Designing a minibinder against a DUF7282 domain-containing protein

Target, a DUF7282 domain-containing protein: MKKHLMTSAFLAATLASGSALAMDNMKVGVWGDNQSVADGTVTAKKVVAEENGWLVVHRTDESGKPGPVVAHAPLRKGKNSDVAAILTEDVKSGDMLMLMLHSEDGGMKTGIFEYTLGAKEDGPIKKDGKLVMKTITAK

Starting binder: VAERREISLEEFFRIVRRELEAALREGRPGALHQAYDTLQEIWTGQSRDVRRESRDPLRRLASGDPAKAREVLAELRAR

A model of the two together, with the target as the first chain:
């Protein structure tokens, strides 16, 4: 419909389900908790993106270096809640994962996830020189 | 608010069939990856029951492999 619904939306004041709250309060970030992944999924509680992009889940370890990608999910500009991603390989209890914000840009701009480790397309987003991510441990 | 619309498992699988049929017909590089990402966006907004019951078919599509897509499509058509 019309822009009126988007701009005057009853977001924060109505029922916490809306998203038209003042956008300048939205901090770019990834939030997620240690969680069971026995159901083959991993969920970021919240992701705030400045542009359309990707939640990308990397294996990692105590070194803190991003490893291979094991899940991804699309993100829309703004607040994304309860972003579930399907794991493409088994992840065991105790394994460490990075929930990371990646860009949509850098490649063919097709809405297709094009990232491989080290590739330029759909690469990780940095804020103040730091990756926007959250490390979790699978329960 | 209408940002999330829950649908039945049957309706979700109908959407999966349509997306796979279109992507396989198109045949361009990346069509199946785009179909998967579209389906995953819909999937993440569904109920826990729908997500649980459709996760494994959807996971098989993540690689963009046409052979796996044809297998999933055949299975869904047989339901």
């Amino acid at each position: 419909m019309k822009k009126h619904l988007m701009t005057s939306a009853f977001l924060a004041a109505t029922l916490a389900s809306g998203s038209a709250l003042a956008m300048d309060n939205m901090k770019v970030g990834v939030w997620g908790d240690n969680q069971s992944v026995a159901d083959g999924t991993v969920t970021a509680k919240k992701v705030v993106a400045e542009e359309n992009g990707w939640l990308v889940v990397h294996r990692t370890d105590e070194s803190g270096k991003p490893g291979p990608v094991v899940a991804h999910a699309p993100l829309r500009k703004g607040k994304n809640s309860d972003v579930a991603a399907i794991l493409t390989e088994d992840v065991k209890s105790g394994d460490m994962l990075m929930l990371m914000l990646h860009s949509e840009d850098g490649g063919m701009k097709t809405g297709i996830f094009e990232y491989t480790l080290g590739a330029k397309e759909d690469g990780p987003i940095k804020k103040d020189g730091k990756l926007v991510m959250k490390t979790i441990t699978a329960k | 608010v209408a940002e999330r619309r829950e649908i039945s498992l049957e309706e979700f699988f109908r959407i999966v069939r349509r997306e796979l049929e279109a992507a396989l017909r198109e045949g361009r590089p990346g069509a199946l990856h785009q179909a998967y990402d579209t389906l995953q966006e819909i999937w993440t907004g569904q109920s826990r029951d729908v997500r649980r019951e459709s996760r494994d078919p959807l996971r098989r599509l993540a690689s963009g492999d046409p052979a796996k897509a044809r297998e999933v499509l055949a299975e869904l058509r047989a339901r």

Nothing here is measured in a lab: every structure and every effect is a computer prediction.

The first candidate swaps E3D, R28K, Q40R and R55I into the starting binder, and predicted binding is reduced. On binder helix 2, Q40 hydrogen-bonds to the backbone of target H72, whereas arginine only grazes the surface. On helix 3, I55 lacks R55's hydrogen bond to the backbone of target D39. The binder shifts, and its E41 loses a salt bridge to target R76. Loop positions 3 and 28 make no lasting contact, so the helix swaps are the likelier causes.

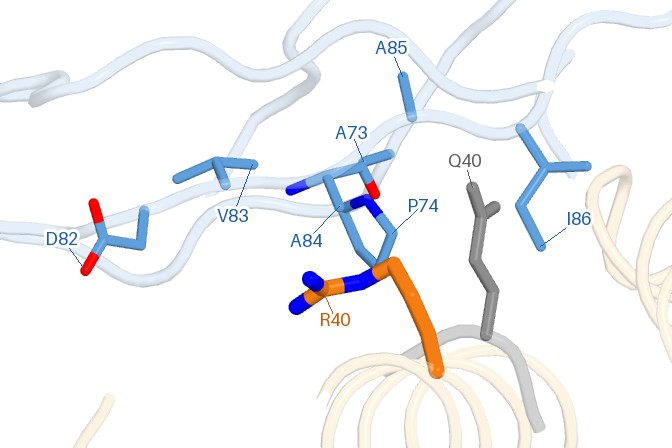
Q40R near target A73, P74 and A84, with the old side chain gray, the new one orange and target residues blue. Only one of the repeated predictions is pictured each time, with dashes for its possible hydrogen bonds; the description keeps to bonds found in a majority of the models.

The starting design remains the running best. Making Y36K alone on helix 2 is expected to hurt. Tyrosine lightly touches target H72 and I86, while lysine reaches only H72. The binder moves, its R51 gaining a salt bridge to target D82 and its R55 leaving target I86. The ring may help seat the helix despite its light contact.

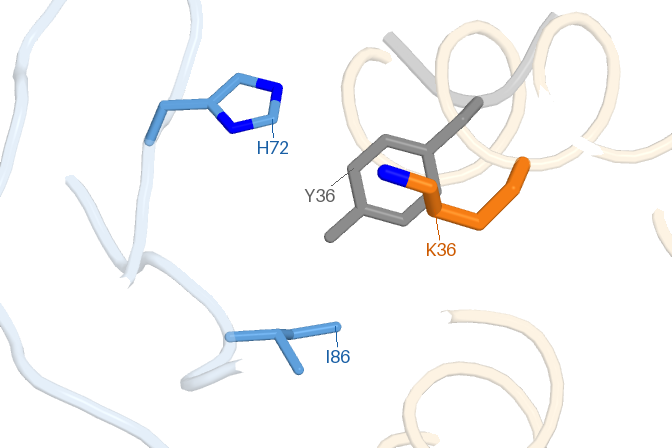
Y36K beside target H72 and I86.

With F13R, E41A and A62R, one swap on each helix, predicted binding is reduced. The complex cannot be modelled reliably, so only the old contacts offer clues. Alanine cannot keep binder E41's salt bridge to target R76. Binder A62 just brushes target T88, and F13 makes no steady contact, though a charge there might disturb the fold.

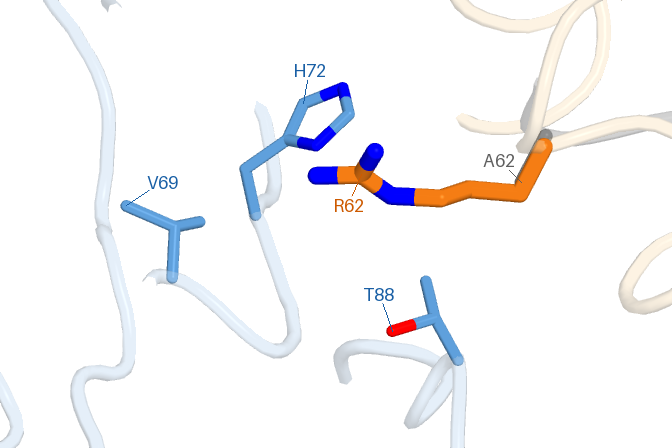
A62R with target V69, H72 and T88.

The single swap Q40D reduces predicted binding. Aspartate is shorter than glutamine and has no amide to donate a hydrogen bond, which may explain the lost link to the backbone of target H72. As the pose changes, binder T44 also loses its bond to the backbone of target A84, and binder R55 comes off target I86.

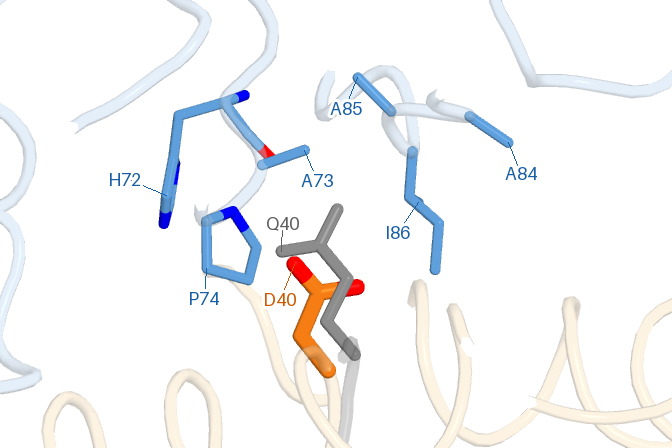
Q40D among target H72, A73, P74 and I86.

The next candidate combines Y36D, T44V, L58M and R59F, and is expected to hurt badly. No dependable pose emerges. In the running best, binder T44 and R59 hydrogen-bond to the target backbone at A84 and L87, while L58 and R59, on helix 3, rest against target I86. Valine lacks threonine's hydroxyl and phenylalanine lacks arginine's polar tip, but the blame cannot be apportioned.

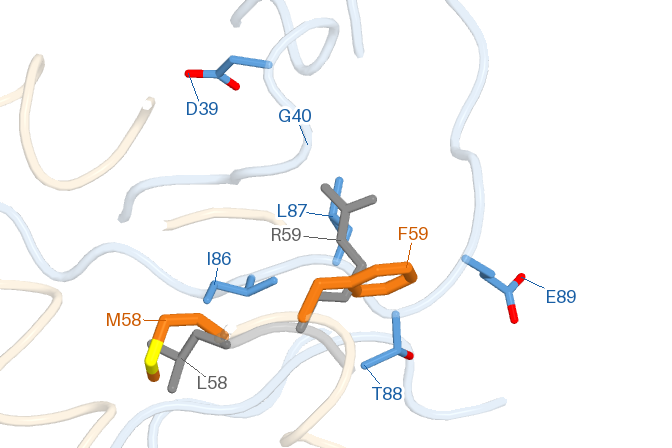
R59F and L58M, laid onto the earlier design's pose, near target I86, L87 and T88.

Together, E3D, Q40R and L58G greatly reduce predicted binding, and the binder's placement becomes uncertain. The first two swaps also appear in the first candidate, where the loss is milder, so suspicion falls on L58G. Glycine removes the side chain that covers target I86 and tends to loosen a helix.

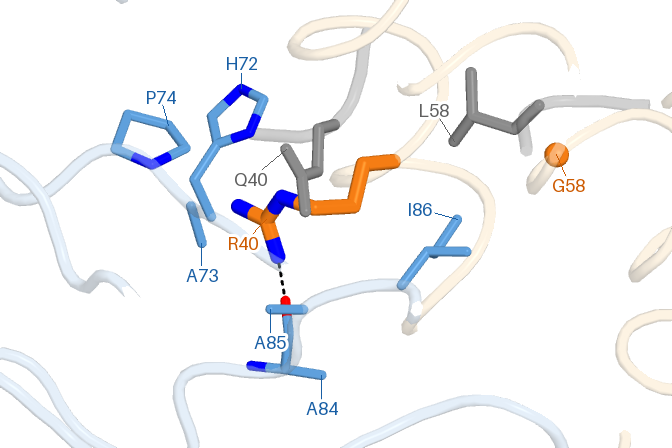
Q40R and L58G with target H72, P74 and I86.

Predicted binding is improved by R18E, Q40M and A62Q. Binder M40 gives up the backbone bond to target H72 and lies against target I86, a good match for a flexible nonpolar chain. Binder Q62 reaches the backbone of that same isoleucine with a hydrogen bond, and binder R51 settles on target A84. Position 18, on helix 1, has no steady contact. Either interface swap could be responsible, and all three enter the running best.

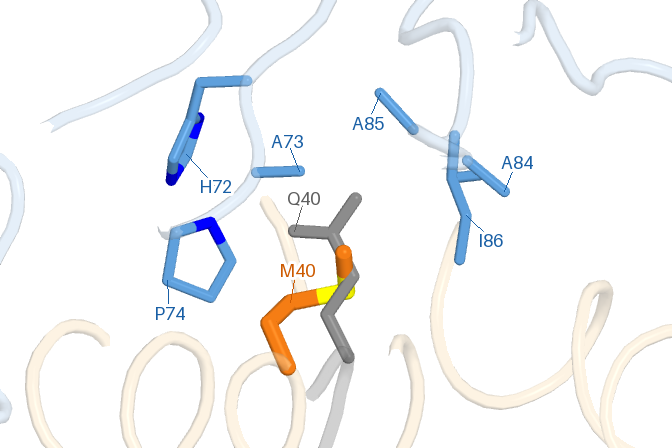
Q40M alongside target H72, A73 and I86.

On this new background, R59Y is expected to hurt greatly. Here binder R59 touches target I86, bonds to the backbone of L87 and forms a salt bridge with D90. Tyrosine spreads over target I86, L87 and T88 and finds a backbone bond at T88, but it cannot pair charges, and binder R55 stops packing against target D39. This acidic loop appears to suit arginine better than a ring.

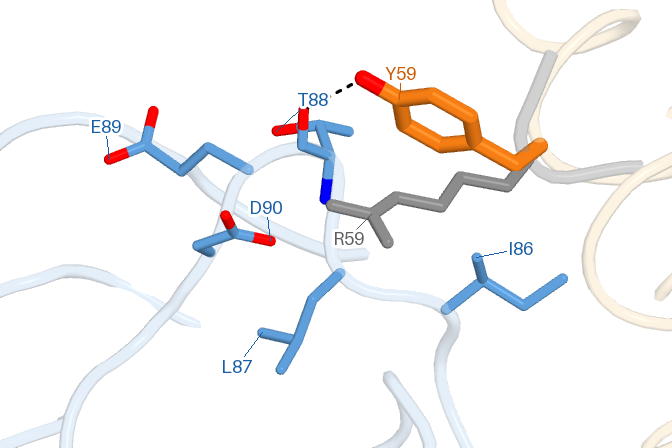
R59Y against the target stretch from I86 to D90.

A candidate carrying F13L, Y36W, R55I and R59K has reduced predicted binding. Binder W36 leans on target H72 as tyrosine does, and position 13 stays out of the interface. I55 and K59 retain packing on target I86, but helix 3 loses its backbone bonds to target D39, I86 and L87, along with the D90 salt bridge. Packing and a positive charge seem insufficient to replace the arginines' reach and hydrogen bonding.

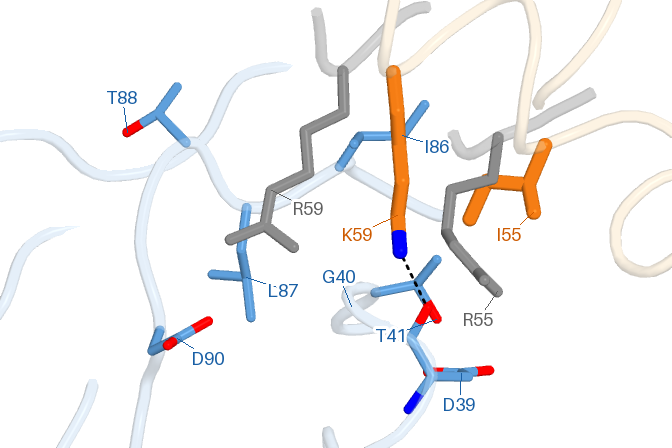
R55I and R59K near target D39, I86, L87 and D90.

The lone swap T44N, on helix 2, is expected to help. Asparagine keeps the hydrogen bond to the backbone of target A84 and also packs against that residue, while the binder shifts and its R51 withdraws. The longer polar side chain probably fits this strand more snugly. N44 is carried forward.

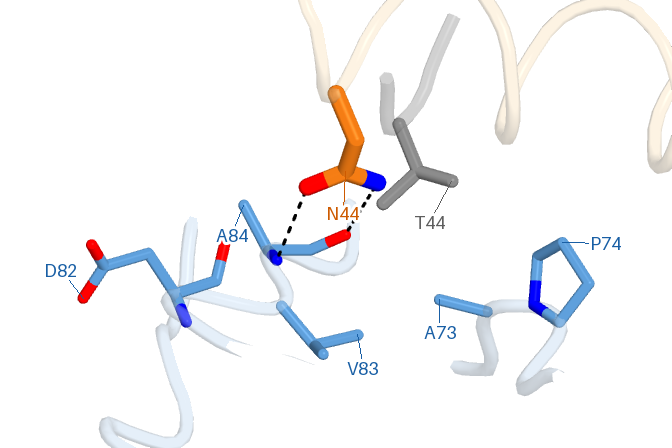
T44N beside target D82, V83 and A84.

With V1Q, Q34L, W43V and L58Y, predicted binding is sharply reduced, and the new contacts cannot be read with confidence. Beforehand, binder W43 spans target T41, A84 and I86 from helix 2, a patch too broad for valine. That loss is a plausible cause, although binder V1, Q34 and L58 also have partners, namely target R76, I112 and I86.

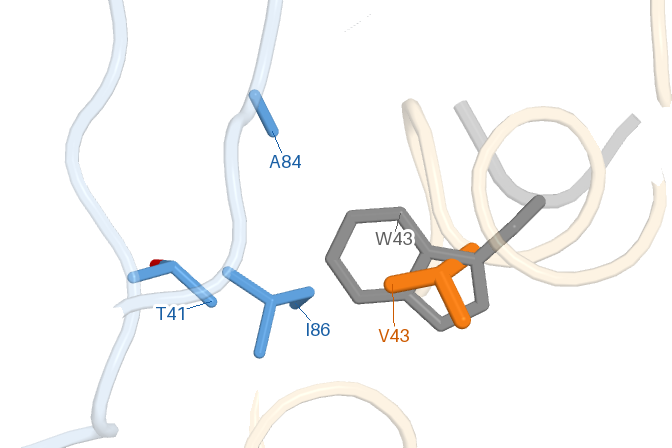
W43V over target T41, A84 and I86.

Swapping in Y36F, R51Y, R55M and Q62I is expected to hurt considerably. In a shifted pose, binder F36 only skims target H72, while binder Y51 gains packing on target A84. Binder M55 and I62 both touch target I86, but neither side chain can form the earlier backbone bonds to target D39 and I86. Again, nonpolar contact looks like a poor trade for helix 3's hydrogen bonds.

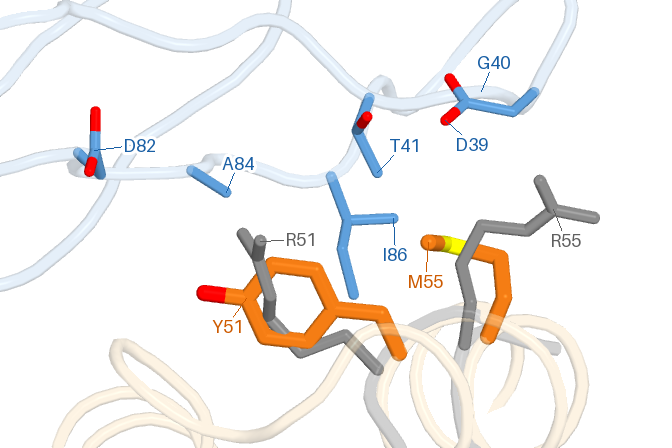
R55M and R51Y near target D39, T41, A84 and I86, with the old binder laid onto the new pose.

Next come Y36H, R52K and L58I, which reduce predicted binding. The smaller ring at binder position 36 scarcely meets target H72. Binder I58 still contacts target I86, and position 52 has no steady partner either way. The binder moves and its Q62 loses the backbone bond to target I86, so even conservative swaps may upset a neighbour.

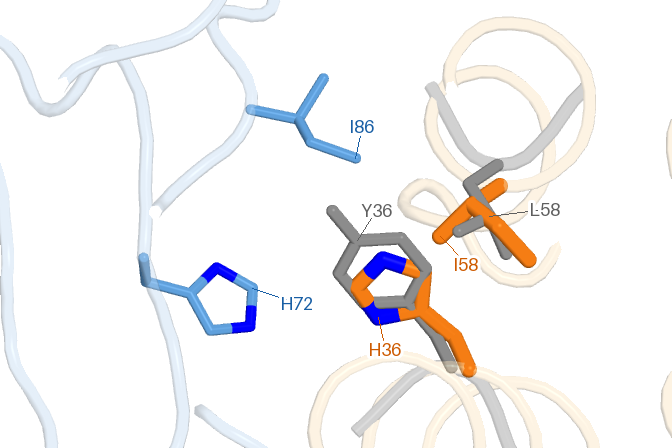
L58I and Y36H with target H72 and I86.

The set R5Y, H33E, D37A and T38I improves predicted binding. On helix 2, D37 hydrogen-bonds to target H72 and the backbone of F113. Alanine surrenders both bonds and nestles against target W54 and P74, while binder E33 packs against target I112. In the adjusted pose, binder Y36 bonds to the backbone of target H72, and binder R59 lies along target L87 and T88. Positions 5 and 38 make no steady contact. Alanine may spare the cost of burying a charge, though it is never tested alone. All four swaps join the running best.

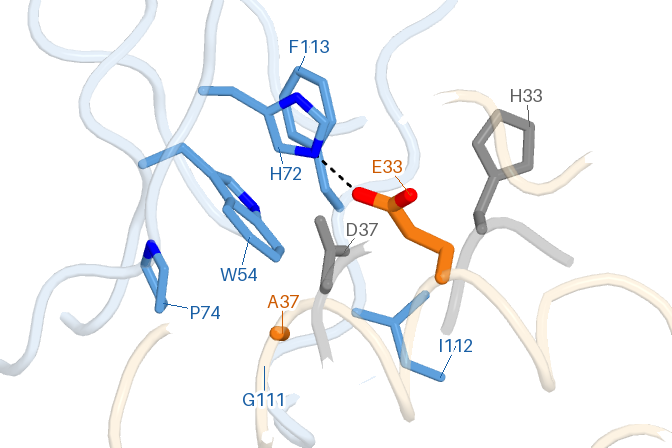
D37A and H33E among target W54, H72, P74, I112 and F113.

Predicted binding is greatly reduced by Y5H, M40N, R55P and L58A, and no trustworthy pose results. Binder M40, R55 and L58 all converge on target I86 in the running best. Shortening all three probably strips away much of that packing, and proline may also distort helix 3.

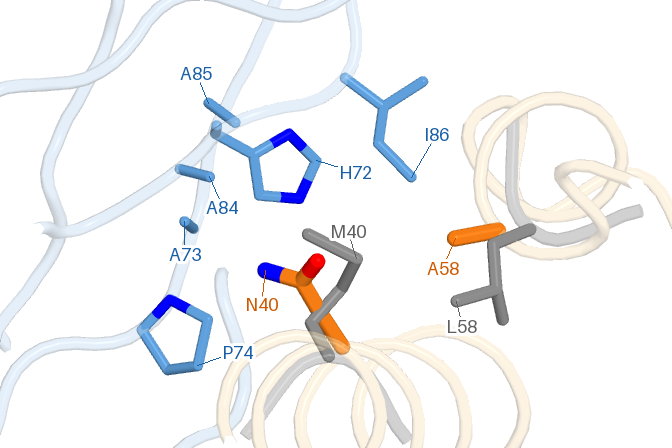
M40N and L58A, laid onto the earlier design's pose, near target P74 and I86.

The candidate with E41Q, W43F and L58M is expected to hurt. Binder Q41 replaces the salt bridge to target R76 with a hydrogen bond and packing. Binder F43 reaches target I86 but no longer T41 or A84, while binder M58 preserves leucine's contact. Binder Y36 also lets go of target H72. Both the lost charge and the smaller ring could contribute.

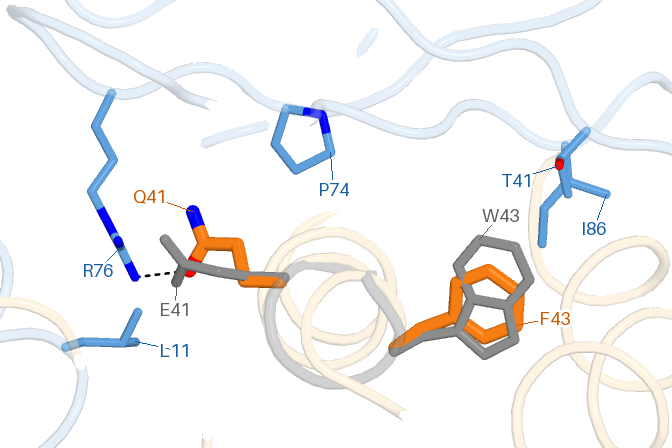
E41Q and W43F near target T41, P74, R76 and I86, with the old binder laid onto the new pose.

Introducing E33Q, Q34M and R59L reduces predicted binding severely. Binder Q33 still meets target I112, and position 34 remains marginal. Binder L59 keeps target I86 and T88 but loses L87, and in the altered pose binder Y36 loses its backbone bond to target H72. These modest changes do not fully explain the drop, though R59Y has already shown how sensitive position 59 is.

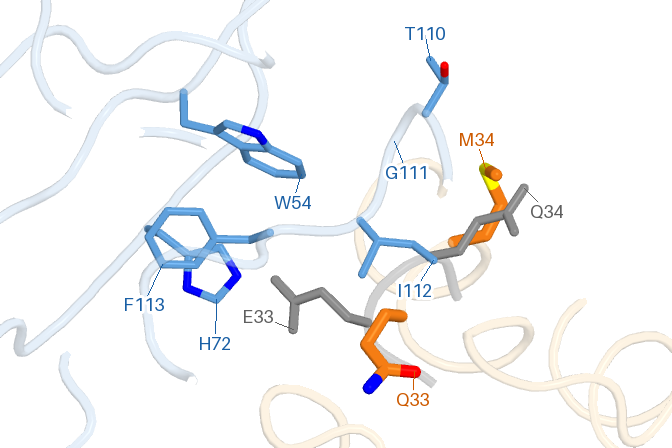
E33Q and Q34M by target T110, G111 and I112.

Combining E3G, E33R, A37E and M40Y is expected to hurt a great deal. Binder R33 gains a salt bridge to target E104, and binder Y40 bonds to the backbone of target A84. Yet the pose shifts, with binder positions 36, 37 and 40 leaving target H72, W54 and I86, respectively. The larger side chains seem to find new partners at the expense of more valuable ones.

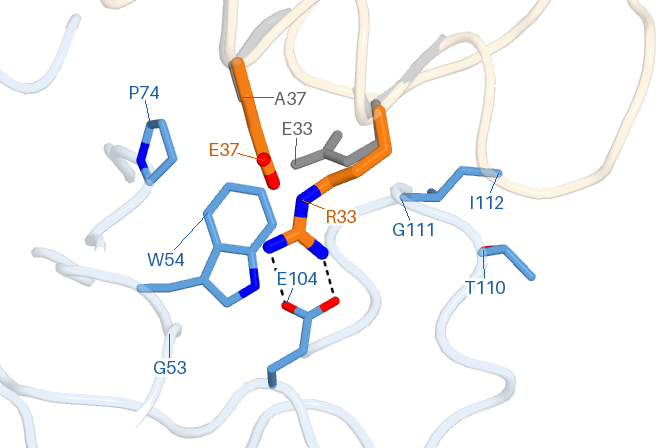
E33R and A37E near target W54, P74 and E104, with the old binder laid onto the new pose.

With Y5R, Q34E, A37D and Q62V, predicted binding is much reduced. Binder D37 recovers its bonds to target H72 and F113, and binder E34 takes over from E33 on target I112. However, binder V62 retains only packing on target T88, losing glutamine's bonds to target H72 and I86, and binder Y36 loses its backbone bond too. The restored aspartate bonds apparently do not compensate.

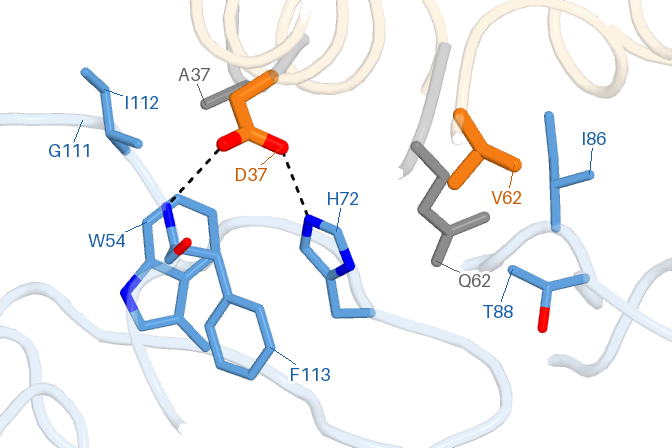
A37D and Q62V with target W54, H72, I86, T88 and F113.

The best design overall carries R5Y, R18E, H33E, D37A, T38I, Q40M, T44N and A62Q. Its interface is modelled with confidence, and its predicted binding is greatly improved over the start.

Final binder: VAERYEISLEEFFRIVREELEAALREGRPGALEQAYAILMEIWNGQSRDVRRESRDPLRRLQSGDPAKAREVLAELRAR

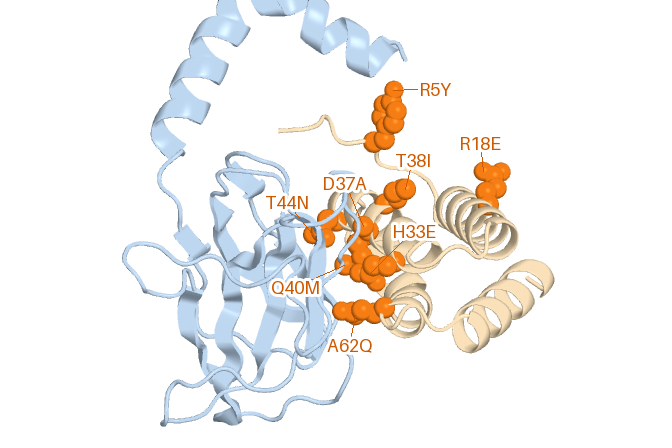
The whole final complex, with the target pale blue, the binder pale orange and side chains that differ from the start as orange spheres.

For this target, the predictions favor a binder whose helices 2 and 3 surround target I86 with nonpolar surface: flexible methionine at 40, broad tryptophan at 43 and leucine at 58. They also favor a small alanine at binder position 37, against target W54 and P74, together with glutamate at 33 on target I112.

Around that packing, they favor side chains that hydrogen-bond to the target backbone: binder Y36 to target H72, N44 to target A84, R55 to target D39, and Q62 to target H72 and I86. Binder E41 supplies a negative charge for target R76, and binder R59 lies along the target loop at L87 and T88. Single swaps support Y36, N44 and R59 and argue against aspartate at 40; the other preferences are inferred from groups.

The predictions disfavor charge at binder position 40, smaller side chains at 43 or 58, glycine or proline in helix 3, and nonpolar replacements for R55, R59 or Q62, even when those replacements still pack against the target.